The target is a DUF6794 domain-containing protein from Paenibacillus, or possibly one domain of it: MVNRKRFSSVEEAADHIIANDIDQSTRDHVLQLDRGELISLHFTLGMYVRNNYEVTITDDDPMFPTHPDDVSFKVLEEIHRKLKSDLYV

The starting design is an 84-residue minibinder: MSERDRRILERLERNQEKTKELIAHVERLGLSPFLIGAVKDMLAAVEENMRLLRDGEPAPEAEELAASMEALFESGEFREIMNQ

Folding the sequences together gives this model.
Amino acid sequence: MVNRKRFSSVEEAADHIIANDIDQSTRDHVLQLDRGELISLHFTLGMYVRNNYEVTITDDDPMFPTHPDDVSFKVLEEIHRKLKSDLYV
Amino acid sequence: MSERDRRILERLERNQEKTKELIAHVERLGLSPFLIGAVKDMLAAVEENMRLLRDGEPAPEAEELAASMEALFESGEFREIMNQ
């Protein structure tokens, strides 16, 4: 059973999760990965995102809507992008 | 228990085993407590739905949970993480 908080974009969900949910060791782990290694988080952080949040994609294709697992992975990719950009200059 | 409920229970039993395997694997990889906890929460949800079905209580989320986890475990991504 999930009473999930809803977001209207991948970016909103990623911002919330970074600000409120993940701990420093999780941030450090994500930062150690390159983009091709993010699949290793699919069944942990991605599962967390799917179970706790309902994320809507603006401009989704109504004939072929994005699968919820793919939406959660997009959130994971956004988390990775934001952490990399915020912590390395 | 109905035949439908028994089929869902069998699906959840398979998902339970694979989730336990995933937990053991991510613990061996040394992932963060937060990440390991996320997988353990999923195991708890599977086990609660199994208990509801076995006790004859309403389990309205059980079939959706079984299907979504089967999709995750049948993916090539699951095979990849288990080979790391």
């Amino acid at each position: 059973m999930v009473n999930r908080k809803r977001f209207s974009s991948v970016e909103e969900a990623a911002d919330h999760i970074i600000a409120n949910d993940i701990d420093q060791s999780t941030r450090d782990h994500v930062l150690q990965l390159d983009r091709g290694e993010l699949i290793s988080l699919h069944f942990t952080l991605g599962m967390y995102v799917r179970n706790n949040y309902e994320v809507t994609i603006t401009d989704d294709d109504p004939m072929f809507p994005t699968h919820p697992d793919d939406v959660s992975f997009k959130v994971l990719e956004e988390i990775h992008r934001k952490l990399k950009s915020d912590l390395y200059v | 228990m109905s035949e439908r409920d028994r089929r869902i229970l069998e699906r959840l039993e398979r998902n339970q085993e694979k989730t336990k395997e995933l937990i053991a694997h991510v613990e061996r990889l040394g992932l963060s407590p937060f990440l390991i906890g996320a997988v353990k929460d999923m195991l708890a949800a599977v086990e609660e739905n199994m208990r509801l079905l076995r006790d004859g209580e309403p389990a309205p989320e059980a079939e959706e949970l079984a299907a979504s986890m089967e999709a995750l475990f049948e993916s090539g991504e699951f095979r990849e993480i288990m080979n790391q």

The site is largely helical. The binder's second helix and the loop before it cover target residues including Ile22, Thr26, Thr44, Met47 and Tyr48, while its third and fourth helices gather around target Phe43. All structures and binding effects here are computed, not measured. Each mutant is compared with the parent sequence, the best design so far, and only replacements that improve on it are carried forward.

Problem: What happens when binder Phe34 changes to Met in helix 2, and Phe78 to Trp in helix 4?

Solution: The pair is predicted to be harmful. Phe34 lies among target Asp21, Ile22, Thr26, Leu45 and Tyr48, and Phe78 rests on target Phe43. The mutant cannot be placed reliably, and neither replacement can be blamed alone.

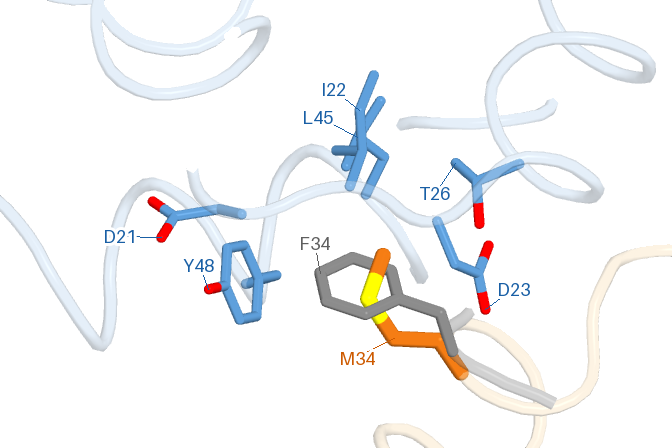
Phe34 to Met near target Ile22 and Tyr48, with the old side chain gray, the new one orange and target residues blue. Dashes in these pictures mark polar contacts in a single prediction; some don't hold up in repeat predictions, and the text doesn't count them.

Problem: How does Phe34 to Tyr fare?

Solution: It is expected to hurt. Tyrosine keeps the ring but adds a hydroxyl, which may be hard to accommodate in this partly nonpolar patch. No dependable pose confirms that reading.

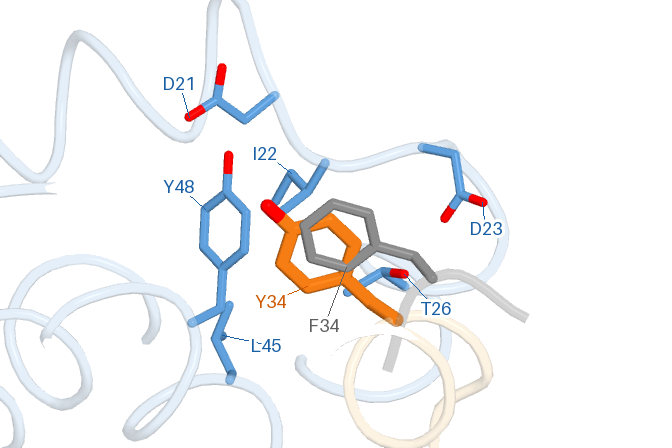
Phe34 to Tyr, laid onto the parent's pose, near target Ile22, Thr26 and Tyr48.

Problem: What about Met42 to Asn, farther along helix 2?

Solution: This replacement is expected to help, and it enters the parent sequence. Asparagine keeps methionine's contact with target Met47 and adds a hydrogen bond to target Asn51. A short amide seems well suited to this meeting of nonpolar and polar surfaces.

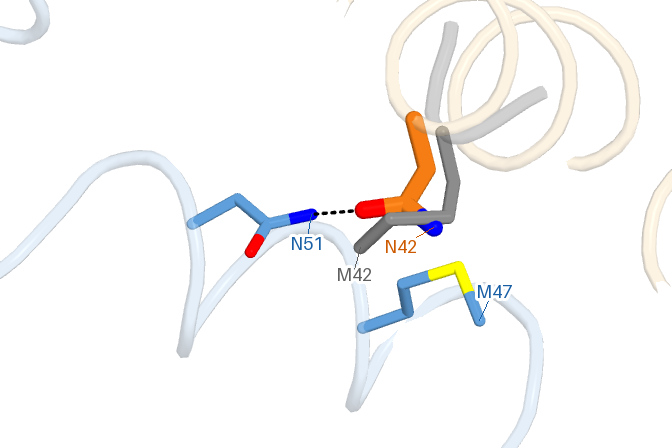
Met42 to Asn beside target Met47 and Asn51.

Problem: What does Ser32 to Pro do in the loop before helix 2?

Solution: It is predicted to be helpful and is kept. Serine touches target Ser25 and hydrogen-bonds to target Thr26. Proline gives up the bond but lies against both residues and target His29, while binder Val39 gains contact with target Met47. The ring probably offers a broader surface and may stiffen the loop.

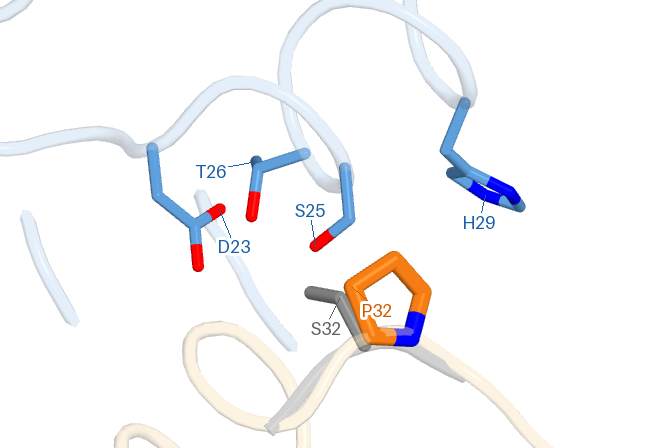
Ser32 to Pro near target Ser25, Thr26 and His29.

Problem: How does Phe34 to Ser compare with the parent sequence?

Solution: It is expected to hurt badly. In this parent, the ring meets target Asp21, Ile22 and Tyr48. Small, polar serine presumably cannot fill that space, though the mutant's placement is uncertain.

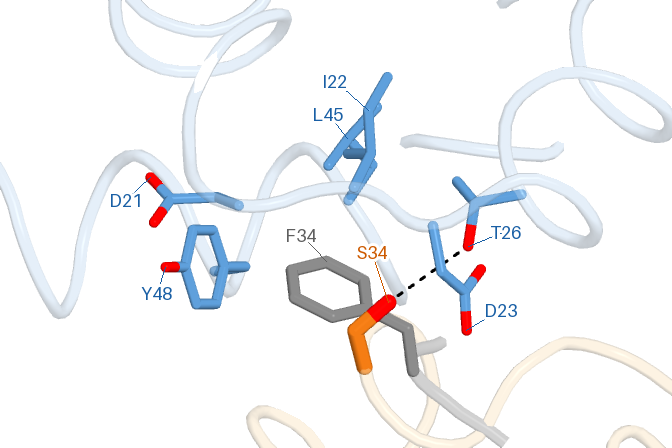
Phe34 to Ser near target Asp21, Ile22 and Tyr48.

Problem: What follows from Ile81 to Phe in helix 4?

Solution: The mutant's replacement is predicted to be helpful and is carried forward. Both side chains touch target Ser40 and Phe43, but an aromatic ring may fit the latter better. Binder Phe73 also gains contact with target Met47.

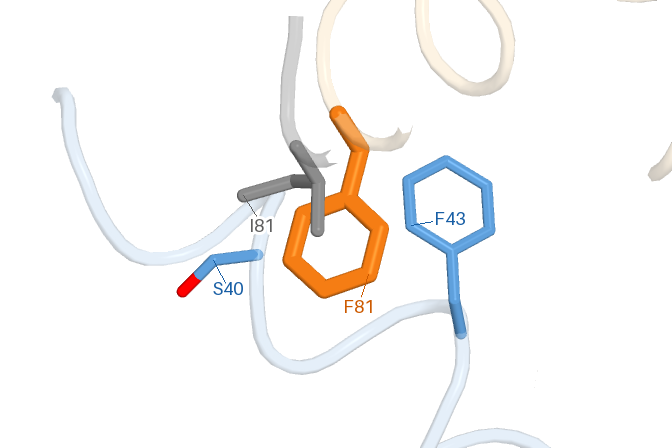
Ile81 to Phe beside target Ser40 and Phe43.

Problem: What is the effect of Pro32 to Ser in this background?

Solution: The reversal is expected to hurt. Serine recovers its hydrogen bond to target Thr26 but loses target His29, suggesting that proline's shape is worth more here than the bond.

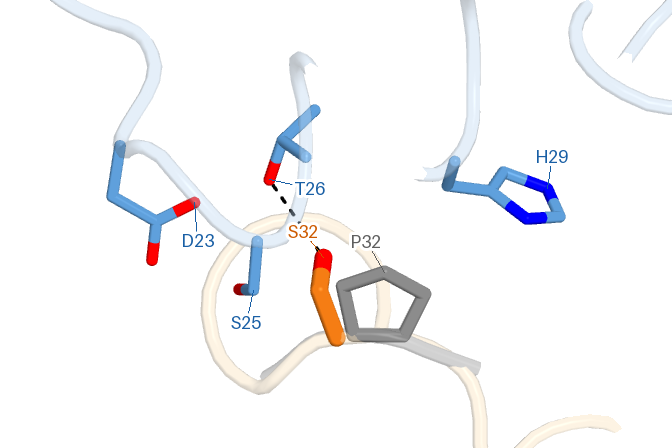
Pro32 to Ser near target Ser25, Thr26 and His29.

Problem: What happens with Leu35 to His in helix 2 and Glu61 to Val in helix 3?

Solution: Together they are predicted to be very harmful. Leucine touches target Thr26, His29, Thr44 and Leu45; histidine hydrogen-bonds to target His29 and Thr44 but loses the others. Valine drops glutamate's hydrogen bond to the backbone of target Val2. Among other shifts, binder Val39 and Phe73 leave target Met47. Either replacement could be responsible.

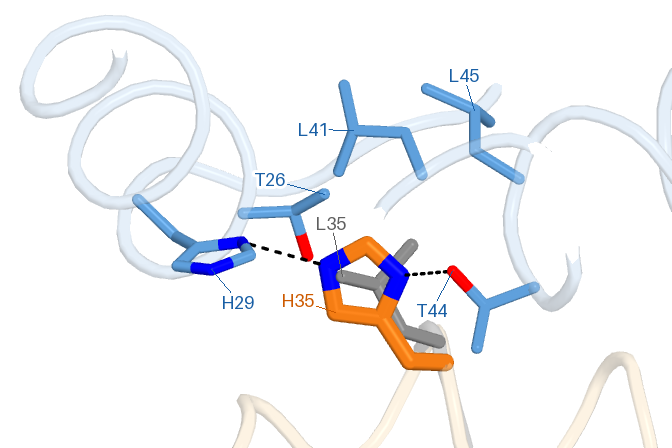
Leu35 to His among target Thr26, His29, Thr44 and Leu45.

Problem: How do Phe34 to Glu and, in helix 4, Glu77 to Arg fare together?

Solution: They are expected to hurt greatly. Glu34 hydrogen-bonds to target Thr26 and the backbone of target Asp23, but loses target Tyr48 and sits near that aspartate's negative charge. Nearby helix 2 contacts also disappear. Arg77 keeps target Ile39 and adds target Phe43. Repulsion and lost packing at position 34 are plausible causes, though the replacements are not separated.

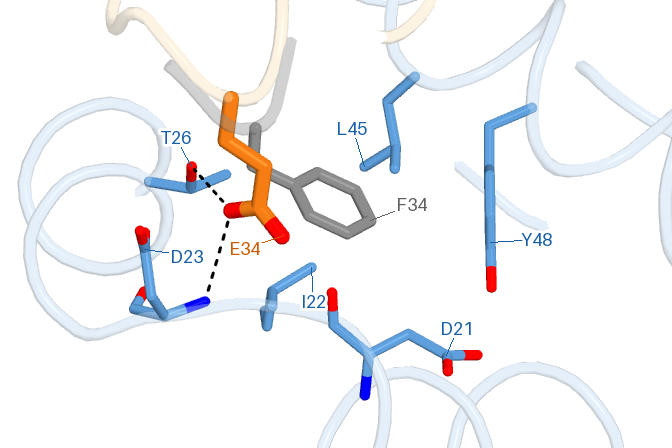
Phe34 to Glu near target Asp23, Thr26 and Tyr48.

Problem: What does Leu35 to Tyr do?

Solution: It is predicted to be harmful. Tyrosine retains leucine's partners, reaches target Leu41 and hydrogen-bonds to target His29, so the contacts do not explain the result. Leucine's compact, nonpolar shape may simply fit better.

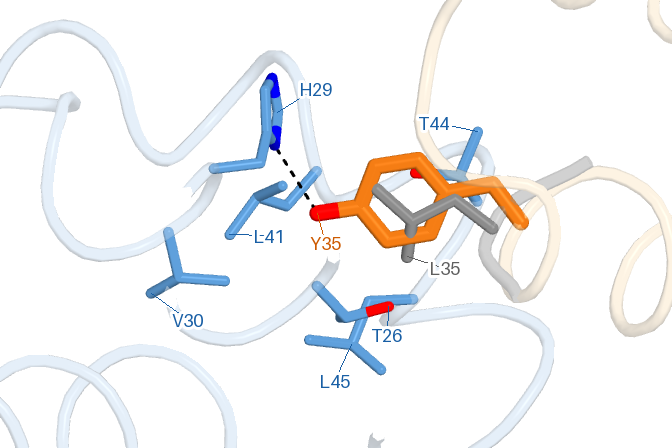
Leu35 to Tyr among target His29, Leu41, Thr44 and Leu45.

Problem: What about Phe34 to Met combined with Leu35 to Arg?

Solution: This combination is expected to hurt severely. The original neighbors cover a patch running from target Ile22 and Tyr48 to target His29, and the mutant has no trustworthy pose. Removing a ring while introducing a charge may disrupt that packing.

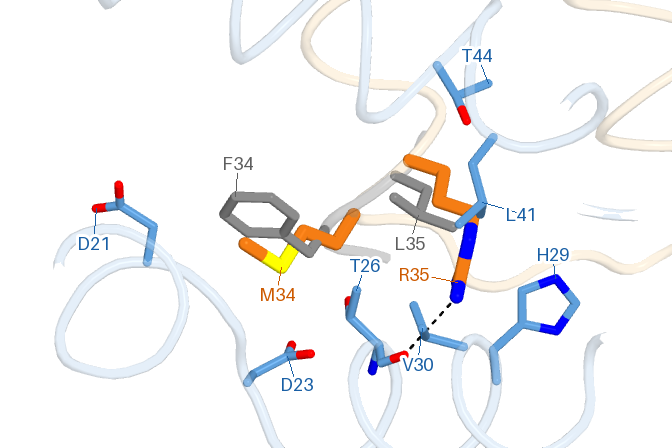
Leu35 to Arg and Phe34 to Met near target Asp21, Thr26, His29 and Thr44.

Problem: How does Phe81 to Gln fare?

Solution: Glutamine is predicted to be harmful. It still meets target Ser40 and Phe43, but its polar amide is probably a poorer partner for the target's ring. Binder Phe73 loses target Met47, and a new salt bridge between binder Glu64 and target Arg4 does not compensate.

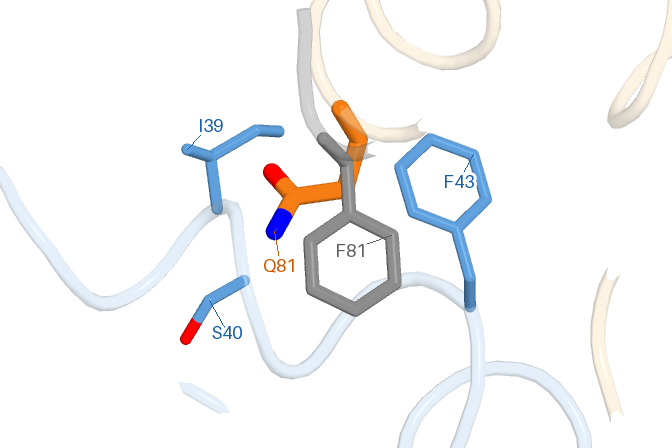
Phe81 to Gln near target Ile39, Ser40 and Phe43.

Problem: What is the effect of Val39 to Tyr in helix 2?

Solution: It is expected to hurt a great deal. Tyrosine keeps valine's contacts with target Thr44 and Met47 and hydrogen-bonds to the backbone of target Phe43. However, binder Leu35 loses target Thr26 and His29, and binder Asn42 loses target Met47. The larger side chain may wedge its neighbors away.

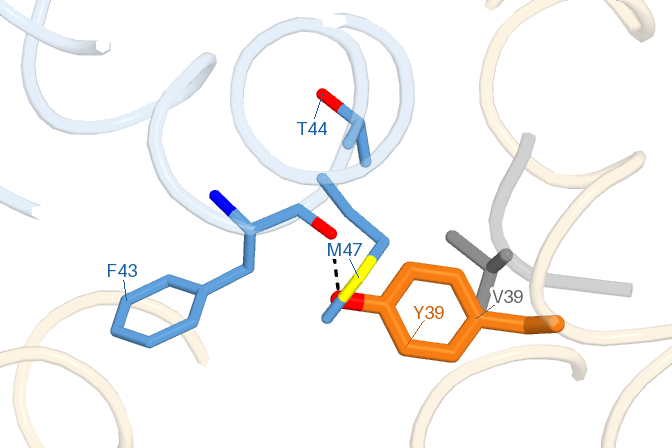
Val39 to Tyr beside target Phe43, Thr44 and Met47.

Problem: What happens with Glu61 to Asp and Met69 to Asn, both in helix 3?

Solution: The pair is expected to help, and both join the parent sequence. The shorter Asp61 preserves the hydrogen bond to the backbone of target Val2 and now touches target Met1, as does binder Glu64. Met69 has no consistent target partner, and Asn69 only grazes target Met47. A closer fit at the target's N-terminus may contribute, but neither replacement can be credited alone.

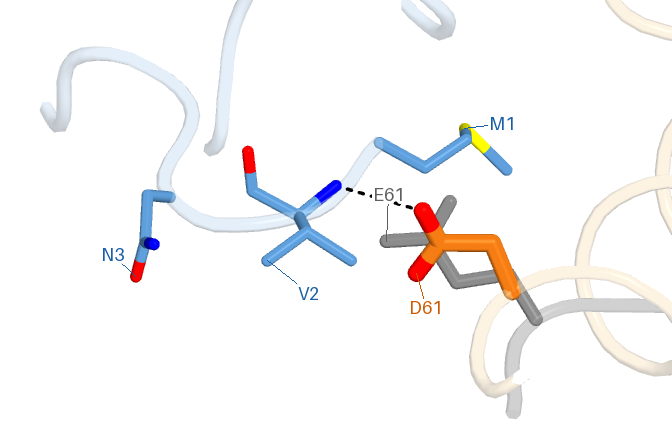
Glu61 to Asp beside target Met1, Val2 and Asn3.

Problem: What about Asn15 to Asp in helix 1, together with Phe34 to Ala?

Solution: These are predicted to be harmful. Position 15 makes no lasting target contact in either form. Alanine loses the ring's packing and merely brushes target Asp23 and Thr26. Binder Ala38 and Val39 also lose contacts, although binder Ser68 and Asn69 reach target Arg50. The missing ring is the likelier cause, given the single replacements at position 34.

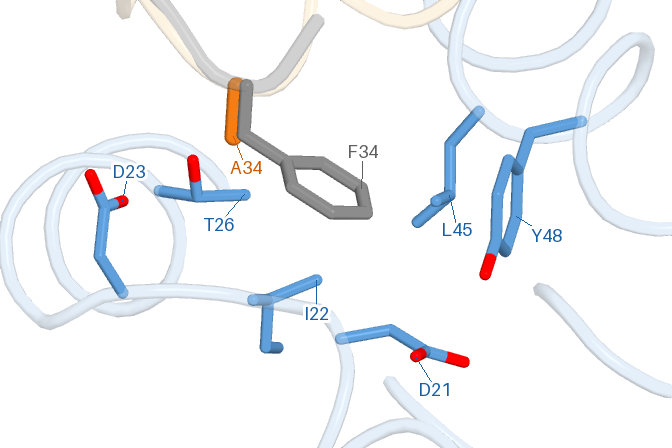
Phe34 to Ala near target Ile22, Asp23, Thr26 and Tyr48.

Problem: What does Asn42 to Glu do?

Solution: It is expected to hurt. Glutamate also touches target Met47 and hydrogen-bonds to target Asn51, so that bond alone cannot explain asparagine's advantage. Binder Asp61 and Glu64 lose target Met1, hinting that extra length or charge shifts the fit.

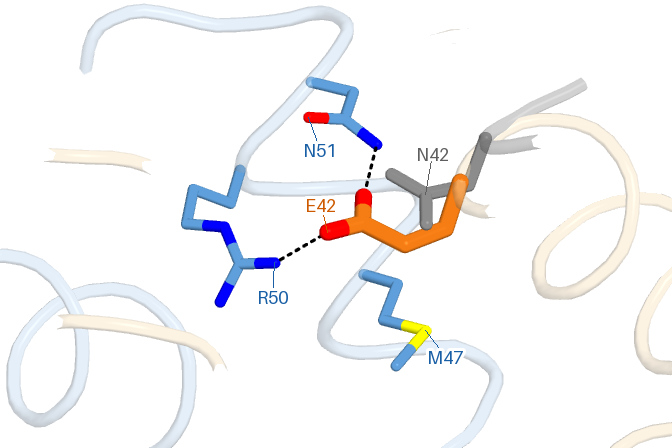
Asn42 to Glu near target Met47, Arg50 and Asn51.

Problem: How does Asn69 to Thr compare?

Solution: It is predicted to be harmless, with no clear gain, so Asn69 stays. Both side chains skim target Met47, and threonine also brushes target Arg50. Binder Phe73 loses target Met47 at no apparent cost. Such light contact at position 69 may explain the tolerance.

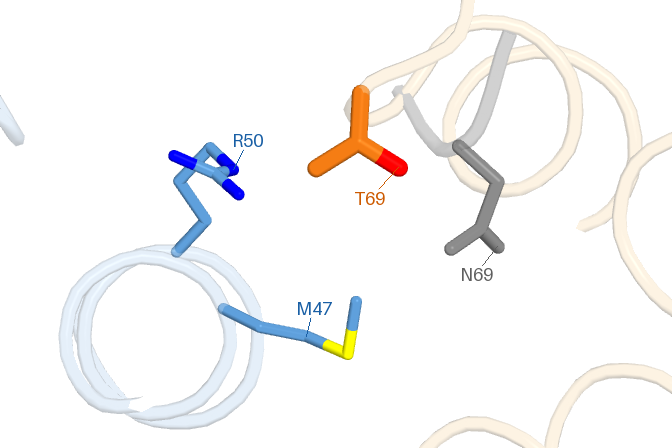
Asn69 to Thr near target Met47 and Arg50.

Problem: What follows from Leu31 to His in the loop and Leu65 to Pro in helix 3?

Solution: The two are expected to hurt. Leu31 only grazes target His29 and Thr44, whereas the new histidine settles against target His29. Pro65 loses leucine's contact with target Met1, and binder Asp61 and Glu64 lose theirs too. Proline may distort the helix, though its effect is not isolated.

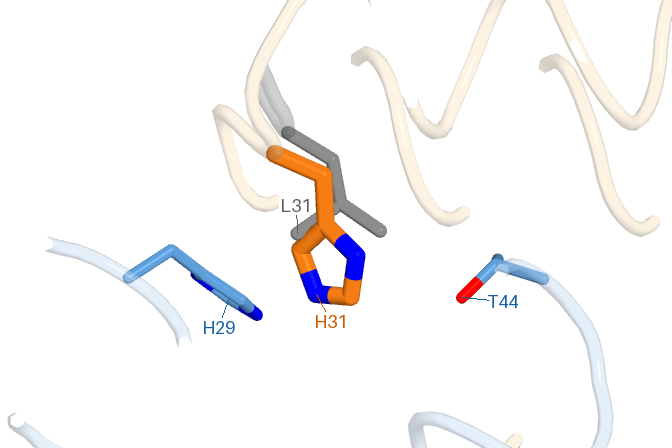
Leu31 to His near target His29 and Thr44.

Problem: What happens with Ala38 to Trp in helix 2 and Phe78 to Leu in helix 4?

Solution: They are predicted to be very harmful. Ala38 sits against target Tyr48, where tryptophan may lack room, and leucine removes an aromatic partner of target Phe43. Without a reliable pose, both explanations remain tentative.

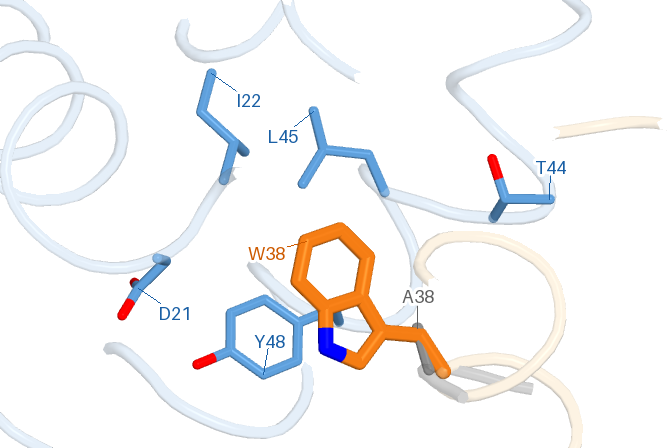
Ala38 to Trp near target Ile22, Leu45 and Tyr48.

The best design overall carries Ser32 to Pro, Met42 to Asn, Glu61 to Asp, Met69 to Asn and Ile81 to Phe. It is predicted to be far better than the start, with a confidently modelled interface.

Its sequence is: MSERDRRILERLERNQEKTKELIAHVERLGLPPFLIGAVKDNLAAVEENMRLLRDGEPAPDAEELAASNEALFESGEFREFMNQ

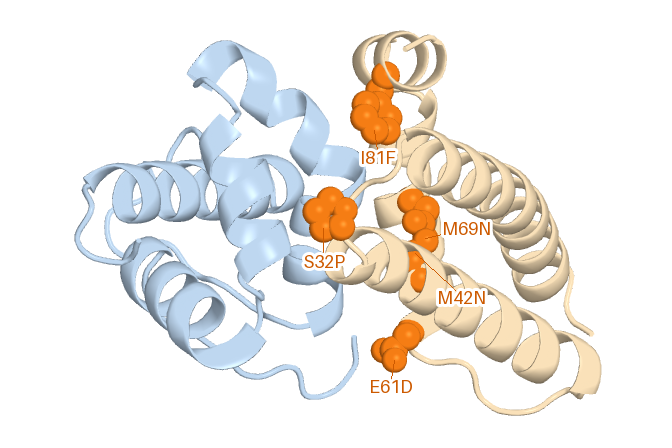
The final complex, with the target pale blue, the binder pale orange and side chains that differ from the start as orange spheres.

Against this target, the predictions favor a closely fitted, mostly nonpolar face on binder helix 2. That means Phe34 against target Ile22 and Tyr48, Leu35 against target Thr26, His29, Thr44 and Leu45, and small side chains at binder positions 38 and 39. On either side, they favor a rigid Pro32 in the binder's loop and a short, neutral Asn42 bonded to target Asn51.

They also favor binder Phe81 on target Phe43, alongside binder Leu72 and Phe78, and an intact helix 3 reaching target Met1 and Val2. Binder Asp61 and Asn69 are supported only as a pair, and position 69 also accepts threonine. The predictions argue against replacing Phe34, even with tyrosine, and against polar or charged groups at binder position 35, bulk at 39, glutamate at 42 and glutamine at 81. An added hydrogen bond is generally not expected to repay the loss of well-fitted packing.